Side-chain replacements in a nanobody directed at a HicA family toxin

The target is a HicA family addiction module toxin from Massilia, possibly a single domain of the protein: MPRRRVDVEKGLLKKGFRRREGDHHYYNYFNTQGKKTAVFTKTSHSHTEISASVISLMAKQCKLSRQTFDMLVDCPLSQQEYETLLILGGHVSPVTPGE

The starting nanobody, numbered sequentially along its chain rather than by an antibody scheme, is: QVQLVESGGGLVQAGGSLRLSCAASGFTISRSLNYWYRQAPGKEREWVAAIVGSGGSTRYADSVKGRFTISRDNAKNTVYLQMNSLKPEDTAVYYCNVLRLDAAGIADPYWGQGTQVTVSA

Predicted complex (target, then binder):
């Protein structure tokens, strides 16, 4: 199912992703300490909707199934919970417990 | 095969209590994030509670805060929802949900079949 690009982008921005401009709008995940990670995705400059196939690619880039990606964008998956999944999956380094 | 089975639903009078159980098989819940959702007839499914991490950190929707308690027993591979001070507006099908990682580290959701909770006035 396609989604409005701005809704997806707003969701990512609320969950620790930061936007960078290039040939696409790039969204890099910054961890709960503000450190840039290797996890990122991107959206095009032009279309008002993102196709279902592109959302599935974005979800995979975020290390999520499409259904879990929708939970990230729409809630209830919090940034802290997303980061827990990324750490457990070996995609980002653990944050020290006192942080 | 990943399987979640909810139980403990039923009919209860307002002010009463129920404890829901979600028994997991095919994976160990200690490596997953666990959620309860509910869906009333004609409404969208809404999140109720979460329990995450090895320390069992919890979060609750505002509508249930102070009345519901999510917990888990890793030895029994089971997640619980203790529901106290029930109101008619708590009437819904309650669903257990888990986010777990596959071998590639990709997080997928798994859902139980749901258990009906009916709170009479």
């Amino acid at each position: 199912m396609p989604r409005r690009r701005v809704d997806v982008e707003k969701g990512l921005l609320k969950k620790g992703f930061r936007r960078r401009e290039g040939d696409h709008h790039y969204y890099n995940y910054f961890n709960t300490q503000g450190k840039k990670t290797a996890v990122f995705t991107k959206t095009s400059h032009s279309h008002t909707e993102i196709s279902a196939s592109v959302i599935s690619l974005m979800a995979k880039q975020c290390k999520l199934s499409r259904q879990t990606f929708d939970m990230l964008v729409d809630c209830p998956l919090s940034q802290q919970e997303y980061e827990t999944l990324l750490i457990l999956g070996g995609h980002v380094s653990p944050v020290t417990p006192g942080e | 095969q990943v399987q979640l089975v909810e139980s403990g639903g039923g009919l209860v009078q307002a002010g009463g209590s129920l404890r829901l159980s979600c028994a997991a098989s095919g994976f160990t819940i200690s490596r997953s994030l666990n959620y309860w959702y509910r869906q009333a007839p004609g409404k969208e499914r809404e999140w109720v509670a979460a329990i995450v991490g090895s320390g069992g950190s919890t979060r609750y929707a505002d509508s249930v805060k102070g009345r519901f308690t999510i917990s888990r027993d890793n030895a029994k591979n089971t997640v619980y929802l203790q529901m106290n001070s029930l109101k008619p507006e708590d009437t819904a099908v309650y669903y257990c949900n888990v986010l777990r990682l596959d071998a590639a580290g990709i997080a997928d959701p798994y859902w139980g079949q749901g258990t009906q909770v009916t709170v009479s006035a």

All structures and binding effects described here are computed predictions, and none has been measured.

1. The first mutant carries L101→P in the nanobody's CDR3 and is predicted to strengthen binding. The original leucine rests against L88, in a helix of the target. Proline keeps that contact and also meets the target's neighbouring G89. Glycine has no side chain, so a compact ring can approach the helix closely there, and proline may also stiffen the loop in a suitable shape. The mutant becomes the parent sequence, the best design so far, against which later mutants are judged.

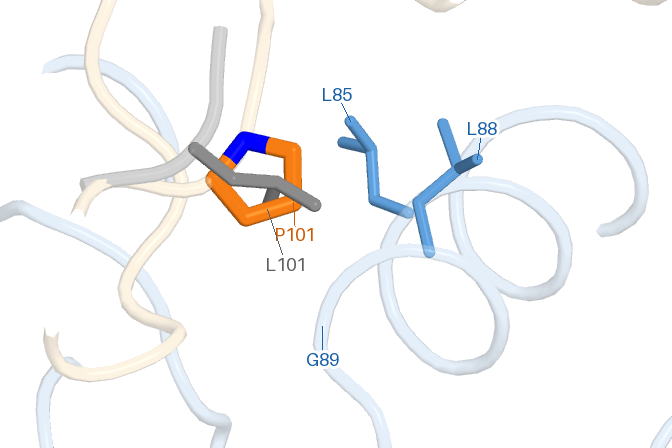
The L101→P replacement beside target residues L85, L88 and G89, with the old side chain in gray, the new one in orange and the target's residues in blue. Only one of the repeated predictions is pictured each time, with dashes for its possible hydrogen bonds; the text counts only contacts that most of the models share.

2. With R59→F in CDR2 and L99→M in CDR3, the nanobody is much less likely to bind, by the model. In the parent sequence, R59 forms a salt bridge with the target's E81 and a hydrogen bond to the backbone of its P76, while L99 lies against target residues T68, M71 and L85. The mutant cannot be placed on the target with confidence, so its contacts are unknown. Phenylalanine can supply neither of arginine's polar interactions, which is a plausible cause, but methionine may also contribute. Neither replacement is kept.

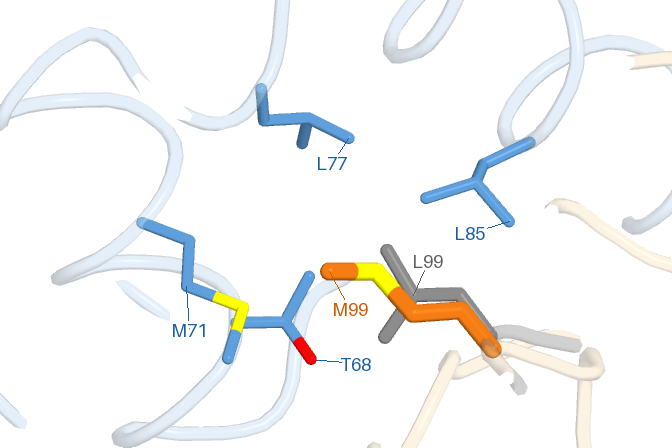
The L99→M replacement, with target residues T68, M71, L77 and L85.

3. The CDR3 pair I106→W and D108→T is predicted to impair binding severely. I106 sits against K63 and L64 in a target loop, whereas the larger tryptophan leaves L64 and lies against the target's K60 and K63. At position 108, aspartate's hydrogen bond to the target's S65 gives way to a marginal contact between threonine and the target's S65 and T68. Both positions lose an interaction, so this mutant alone cannot assign the damage to either. The parent sequence stands.

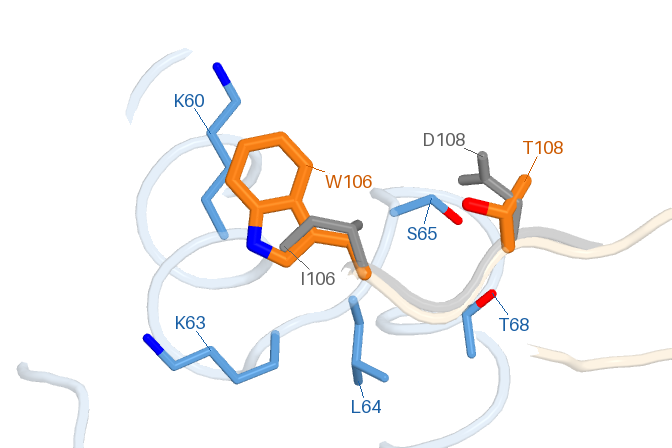
The I106→W and D108→T replacements, with target residues K60, K63, L64, S65 and T68.

4. After P109→L in CDR3, predicted binding is essentially unchanged. Proline touches the target's Q67, and leucine extends further along the same helix to meet M71 as well. Elsewhere, the nanobody's W111 loses a hydrogen bond to Q67. The added hydrophobic contact and the lost polar one may roughly cancel, and the proline ring does not appear indispensable. With no clear gain, P109 is retained.

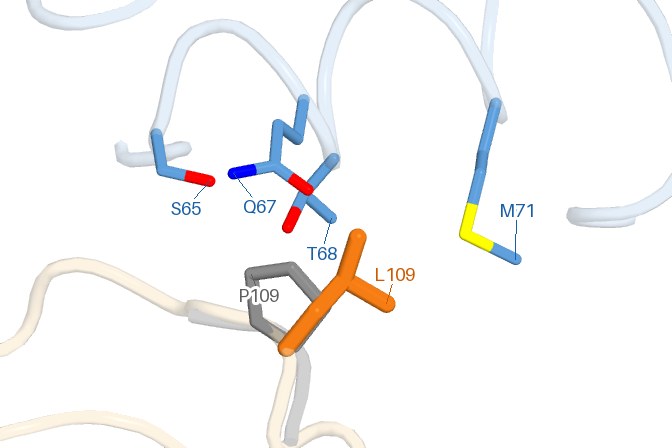
The P109→L replacement, with target residues S65, Q67, T68 and M71.

5. The replacement D108→N in CDR3 is predicted to improve binding. Aspartate makes a hydrogen bond to the target's S65, while asparagine only grazes S65 and the nearby T68, so the contacts do not explain the gain. One possibility is that a neutral amide costs less than a charged carboxylate to withdraw partly from water at the interface. The hydrogen bond, in any case, seems dispensable. N108 joins P101 in the parent sequence.

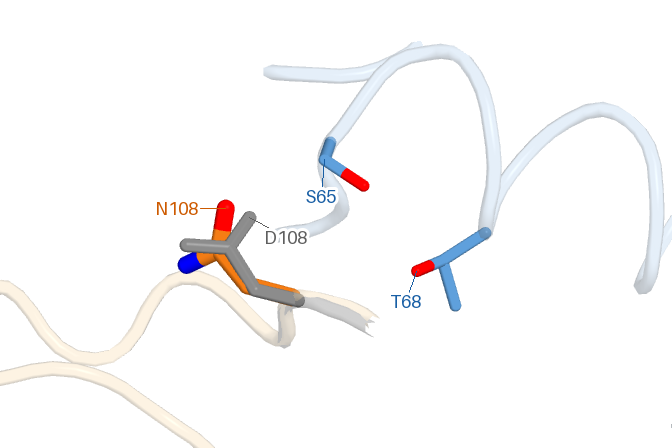
The D108→N replacement, with target residues S65 and T68.

6. In CDR1, L33→P leaves predicted binding about where it was. Leucine lies along a target helix, touching E81, T84 and L85, and proline keeps E81 and L85 but gives up T84. Other nanobody residues adjust: V52 now meets the target's T84, R31 its L88 and L99 its L77, while W111 separates from its M71. A smaller nonpolar residue seems to be tolerated, perhaps because its neighbours make up the lost contact. The replacement is not adopted.

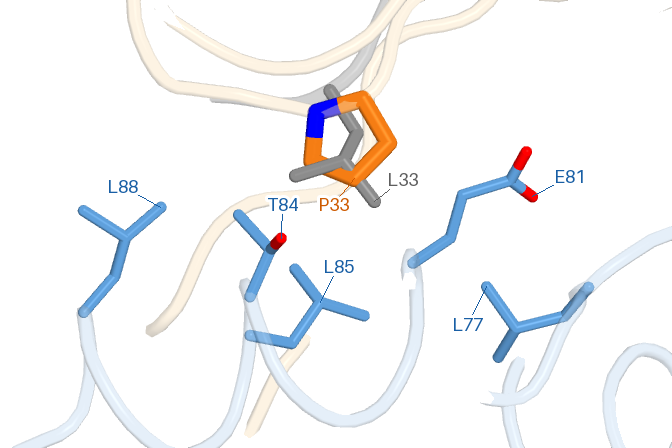
The L33→P replacement, with target residues L77, E81, T84, L85 and L88.

7. Made on its own, I106→W in CDR3 is predicted to weaken binding greatly. Isoleucine's contacts with the target's K63 and L64 both disappear, leaving tryptophan against the target's K60 alone, and the nanobody's W111 loses touch with the target's M71. The indole ring is probably too large for the place that isoleucine occupies beside this loop. Tryptophan could therefore account for the result of mutant 3 without any contribution from threonine. I106 stays.

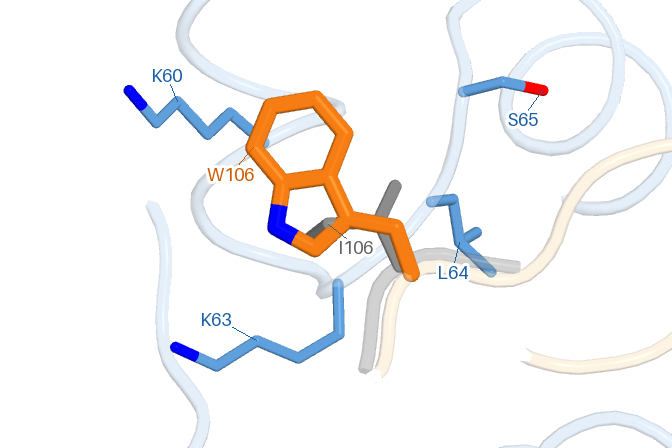
The I106→W replacement, with target residues K60, K63, L64 and S65.

8. For the CDR1 mutant L33→R, predicted binding is sharply reduced. Of leucine's target partners, E81, T84 and L85, arginine retains only L85, and it forms no salt bridge with E81 despite their opposite charges. The nanobody's Y35 also stops lying closely against E81, and its W111 parts from the target's M71. A long, charged side chain appears to fit this spot poorly and to disturb its neighbours. The parent sequence is kept.

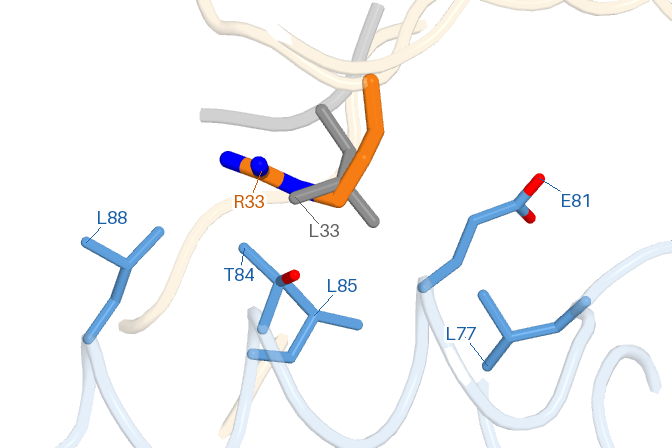
The L33→R replacement, with target residues L77, E81, T84, L85 and L88.

9. Combining Y35→N in CDR1 with R59→K in CDR2 makes the nanobody far less likely to bind, by the model. Y35 both lies against the target's E81 and hydrogen-bonds to it, but the shorter asparagine makes no lasting contact. Lysine preserves arginine's charge, yet only brushes the target's P76, S78 and E81, without the salt bridge or the backbone hydrogen bond. The nanobody's framework residue Y37 gains the target's M71, while L33 loses T84 and W111 loses M71. Removing both polar partners of E81 together is the likely cause, although their shares cannot be separated. Both replacements are discarded.

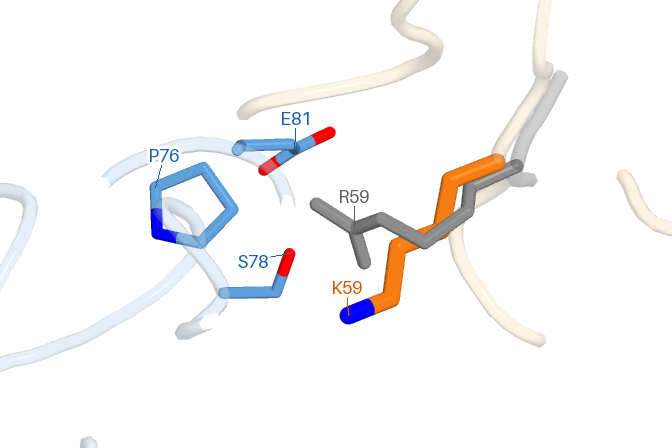
The R59→K replacement, with target residues P76, S78 and E81.

10. The CDR1 replacement L33→F is predicted to impair binding markedly. Phenylalanine touches the same target residues as leucine, E81, T84 and L85, so the visible differences lie elsewhere. The nanobody's Y35 loses its close fit against E81, as it does when position 33 is arginine, and W111 shifts from the target's M71 to Q67. The aromatic ring may crowd the helix and unsettle the surrounding residues, which suggests that hydrophobicity is not enough here. The mutant is set aside.

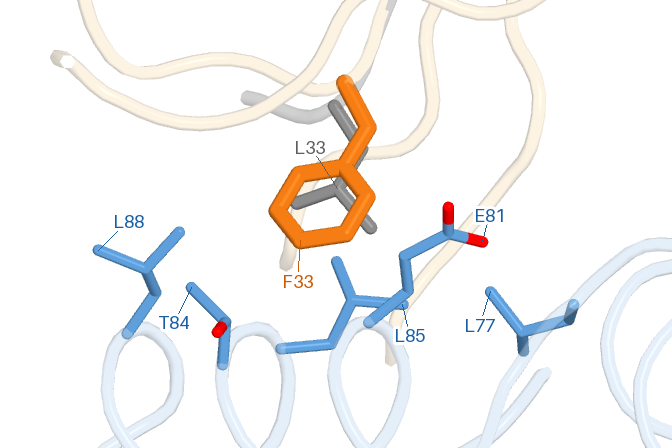
The L33→F replacement, with target residues L77, E81, T84, L85 and L88.

11. When L33→V in CDR1 accompanies P109→Q in CDR3, predicted binding is much the same. Valine preserves leucine's contacts with the target's E81, T84 and L85. Glutamine exchanges proline's contact with the target's Q67 for a slight one with Q67, T68 and M71. Among the other nanobody residues, R31 gains the target's L88 and Y35 gains M71 and P76, whereas L99 loses T68 and W111 loses M71. Each replacement may be neutral, or a benefit from one may offset a cost from the other. The parent sequence does not change.

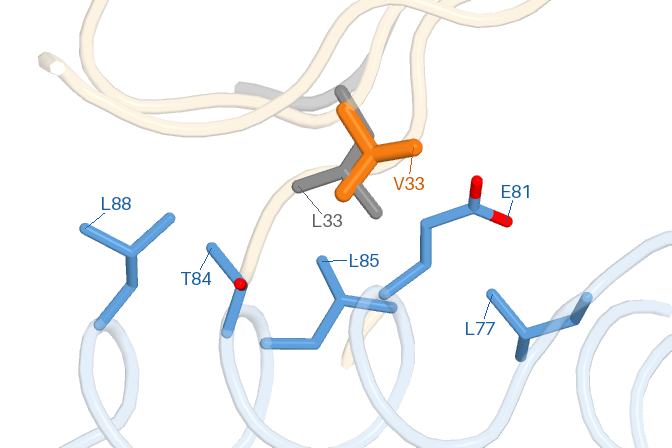
The L33→V replacement, with target residues L77, E81, T84, L85 and L88.

12. Introducing R100→P in CDR3 is predicted to weaken binding substantially. Arginine only skims the target's L85, and proline has no persistent target contact. The nanobody's R31 gains the target's L88, Y35 gains M71 and W111 loses M71, but these shifts also occur in mutant 11 and explain little. Proline lacks a backbone amide hydrogen and restricts backbone angles, so next to P101 it may strain the loop. It is not carried forward.

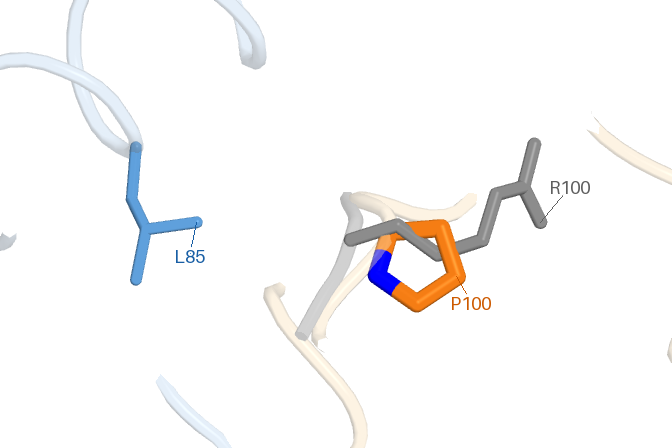
The R100→P replacement, with target residue L85.

13. At the same position, R100→L has no appreciable effect on predicted binding. Leucine, like proline, loses arginine's faint contact with the target's L85, and the other contacts are unaltered. Neither that contact nor the positive charge therefore seems important, which supports a backbone explanation for the preceding result. R100 remains in the parent sequence.

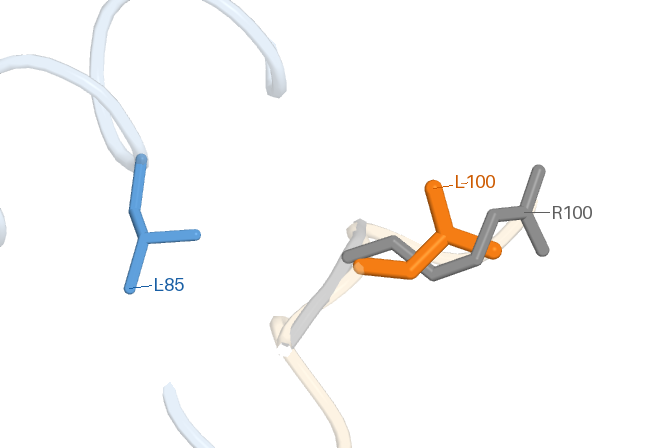
The R100→L replacement, with target residue L85.

14. With R59→A alone in CDR2, predicted binding is greatly reduced. Alanine makes no stable contact with the target, so the salt bridge to E81 and the hydrogen bond to the P76 backbone are both gone. The nanobody's W111 also leaves the target's M71. This mutant isolates the importance of arginine, whose guanidinium group can engage a carboxylate and a backbone carbonyl at once. Loss of that link plausibly contributes to the results with phenylalanine and lysine too. R59 is retained.

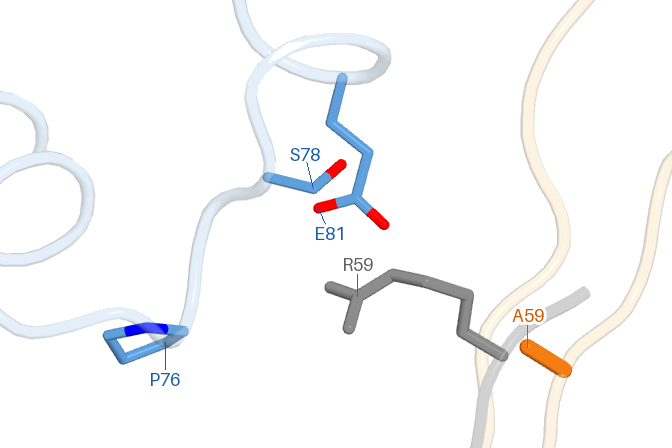
The R59→A replacement, with target residues P76, S78 and E81.

15. The CDR3 mutant P109→F is much less likely to bind, by the model. Phenylalanine spreads over the target's Q67, T68 and M71, where proline touches only Q67, but the nanobody's L99 and W111 both lose M71. The rigid ring seems to gain its contacts by displacing these neighbours, whereas the more flexible leucine and glutamine leave L99 against M71. A broader contact for one residue need not benefit the whole interface. The parent sequence keeps its proline.

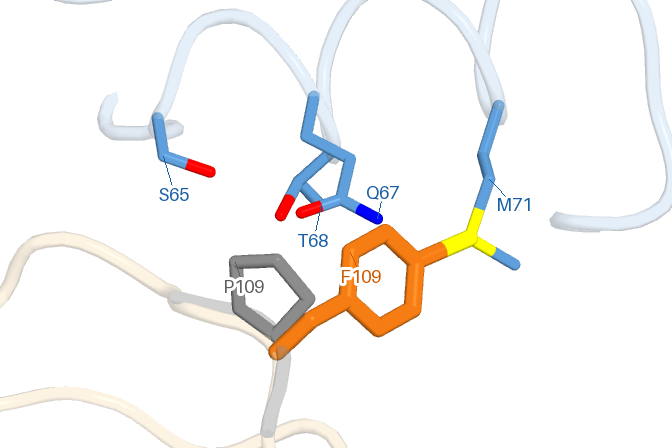
The P109→F replacement, with target residues S65, Q67, T68 and M71.

16. With L33→V in CDR1 and V52→Y in CDR2, predicted binding is improved. Valine again maintains the contacts of position 33 with the target's E81, T84 and L85. Tyrosine keeps the contact of position 52 with E81 and reaches the adjacent Q80, covering more of the helix. The nanobody's R31 gains the target's L88, and Y35 gains P76 and L77. W111 loses the target's M71, so that contact appears dispensable. Since V33 brings no net gain in mutant 11, tyrosine is a plausible contributor, but neither replacement is tested alone and they may cooperate. Both enter the parent sequence.

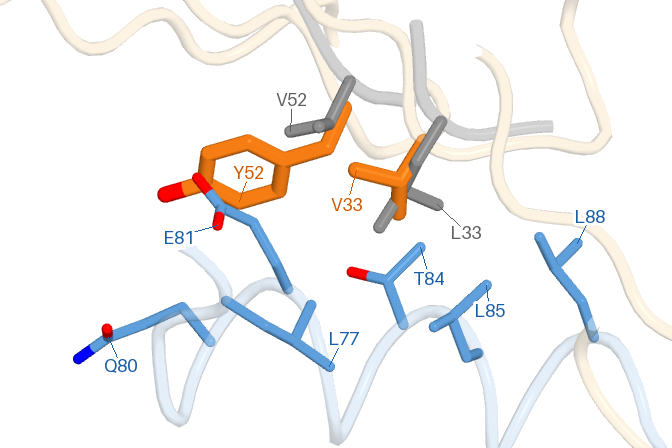
The L33→V and V52→Y replacements, with target residues L77, Q80, E81, T84, L85 and L88.

17. The CDR1 replacement V33→Y is predicted to impair binding heavily. Tyrosine retains valine's contacts with the target's E81 and T84 and adds a hydrogen bond to T84, but loses L85. The nanobody's R31 also loses the target's L88, and Y35 loses L77. As with arginine and phenylalanine, a large side chain here appears to disrupt the surrounding fit, and the new hydrogen bond does not compensate. V33 is kept.

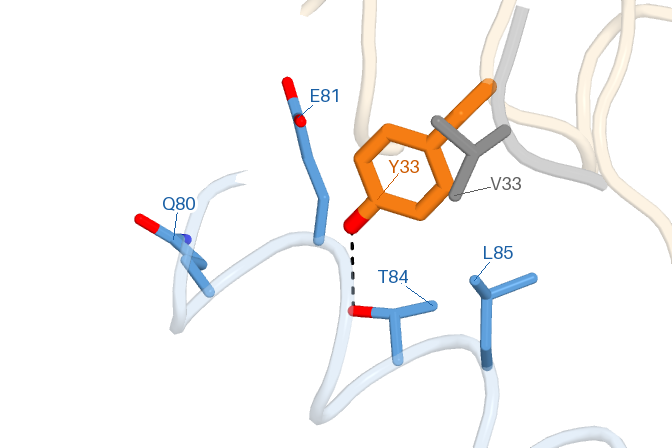
The V33→Y replacement, with target residues Q80, E81, T84 and L85.

The best design overall is mutant 16, which carries L33→V, V52→Y, L101→P and D108→N. It is predicted to bind far better than the starting nanobody, and its interface is modelled with confidence.

Its sequence is: QVQLVESGGGLVQAGGSLRLSCAASGFTISRSVNYWYRQAPGKEREWVAAIYGSGGSTRYADSVKGRFTISRDNAKNTVYLQMNSLKPEDTAVYYCNVLRPDAAGIANPYWGQGTQVTVSA

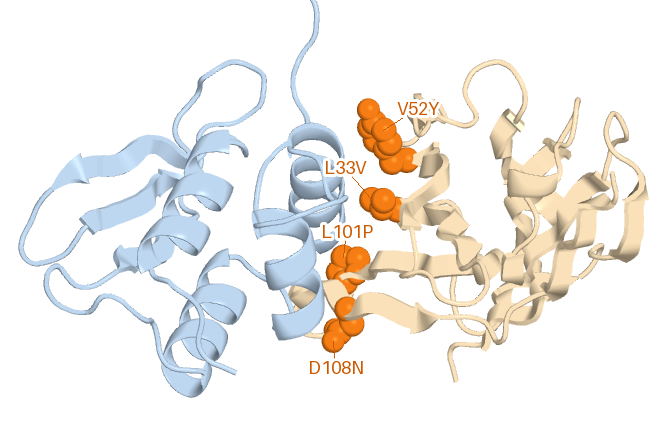
The whole final complex, with the target in pale blue, the nanobody in pale orange and the side chains that differ from the start as orange spheres.

The predictions favor a binder that surrounds the target's E81. Arginine at nanobody position 59 links E81 to the target's P76 backbone, tyrosine at 35 supplies a hydrogen bond to E81, and the framework aromatics Y37 and W47 rest on P76. Along the helix bearing E81, the model prefers a small or medium nonpolar residue at 33, tyrosine at 52 when paired with V33, and proline at 101 against the target's L88 and G89.

In CDR3, the favored design keeps leucine at 99 against the target's T68, M71 and L85, isoleucine at 106 against K63 and L64, and neutral asparagine at 108. The backbone of the nanobody's G105 hydrogen-bonds to the target's H91, and that of A107 to K63, S65 and T68, although neither position is varied here. Positions 100 and 109 are more permissive, each accepting leucine. The predictions argue against removing R59, placing arginine or an aromatic ring at 33, and introducing tryptophan at 106, phenylalanine at 109 or proline at 100.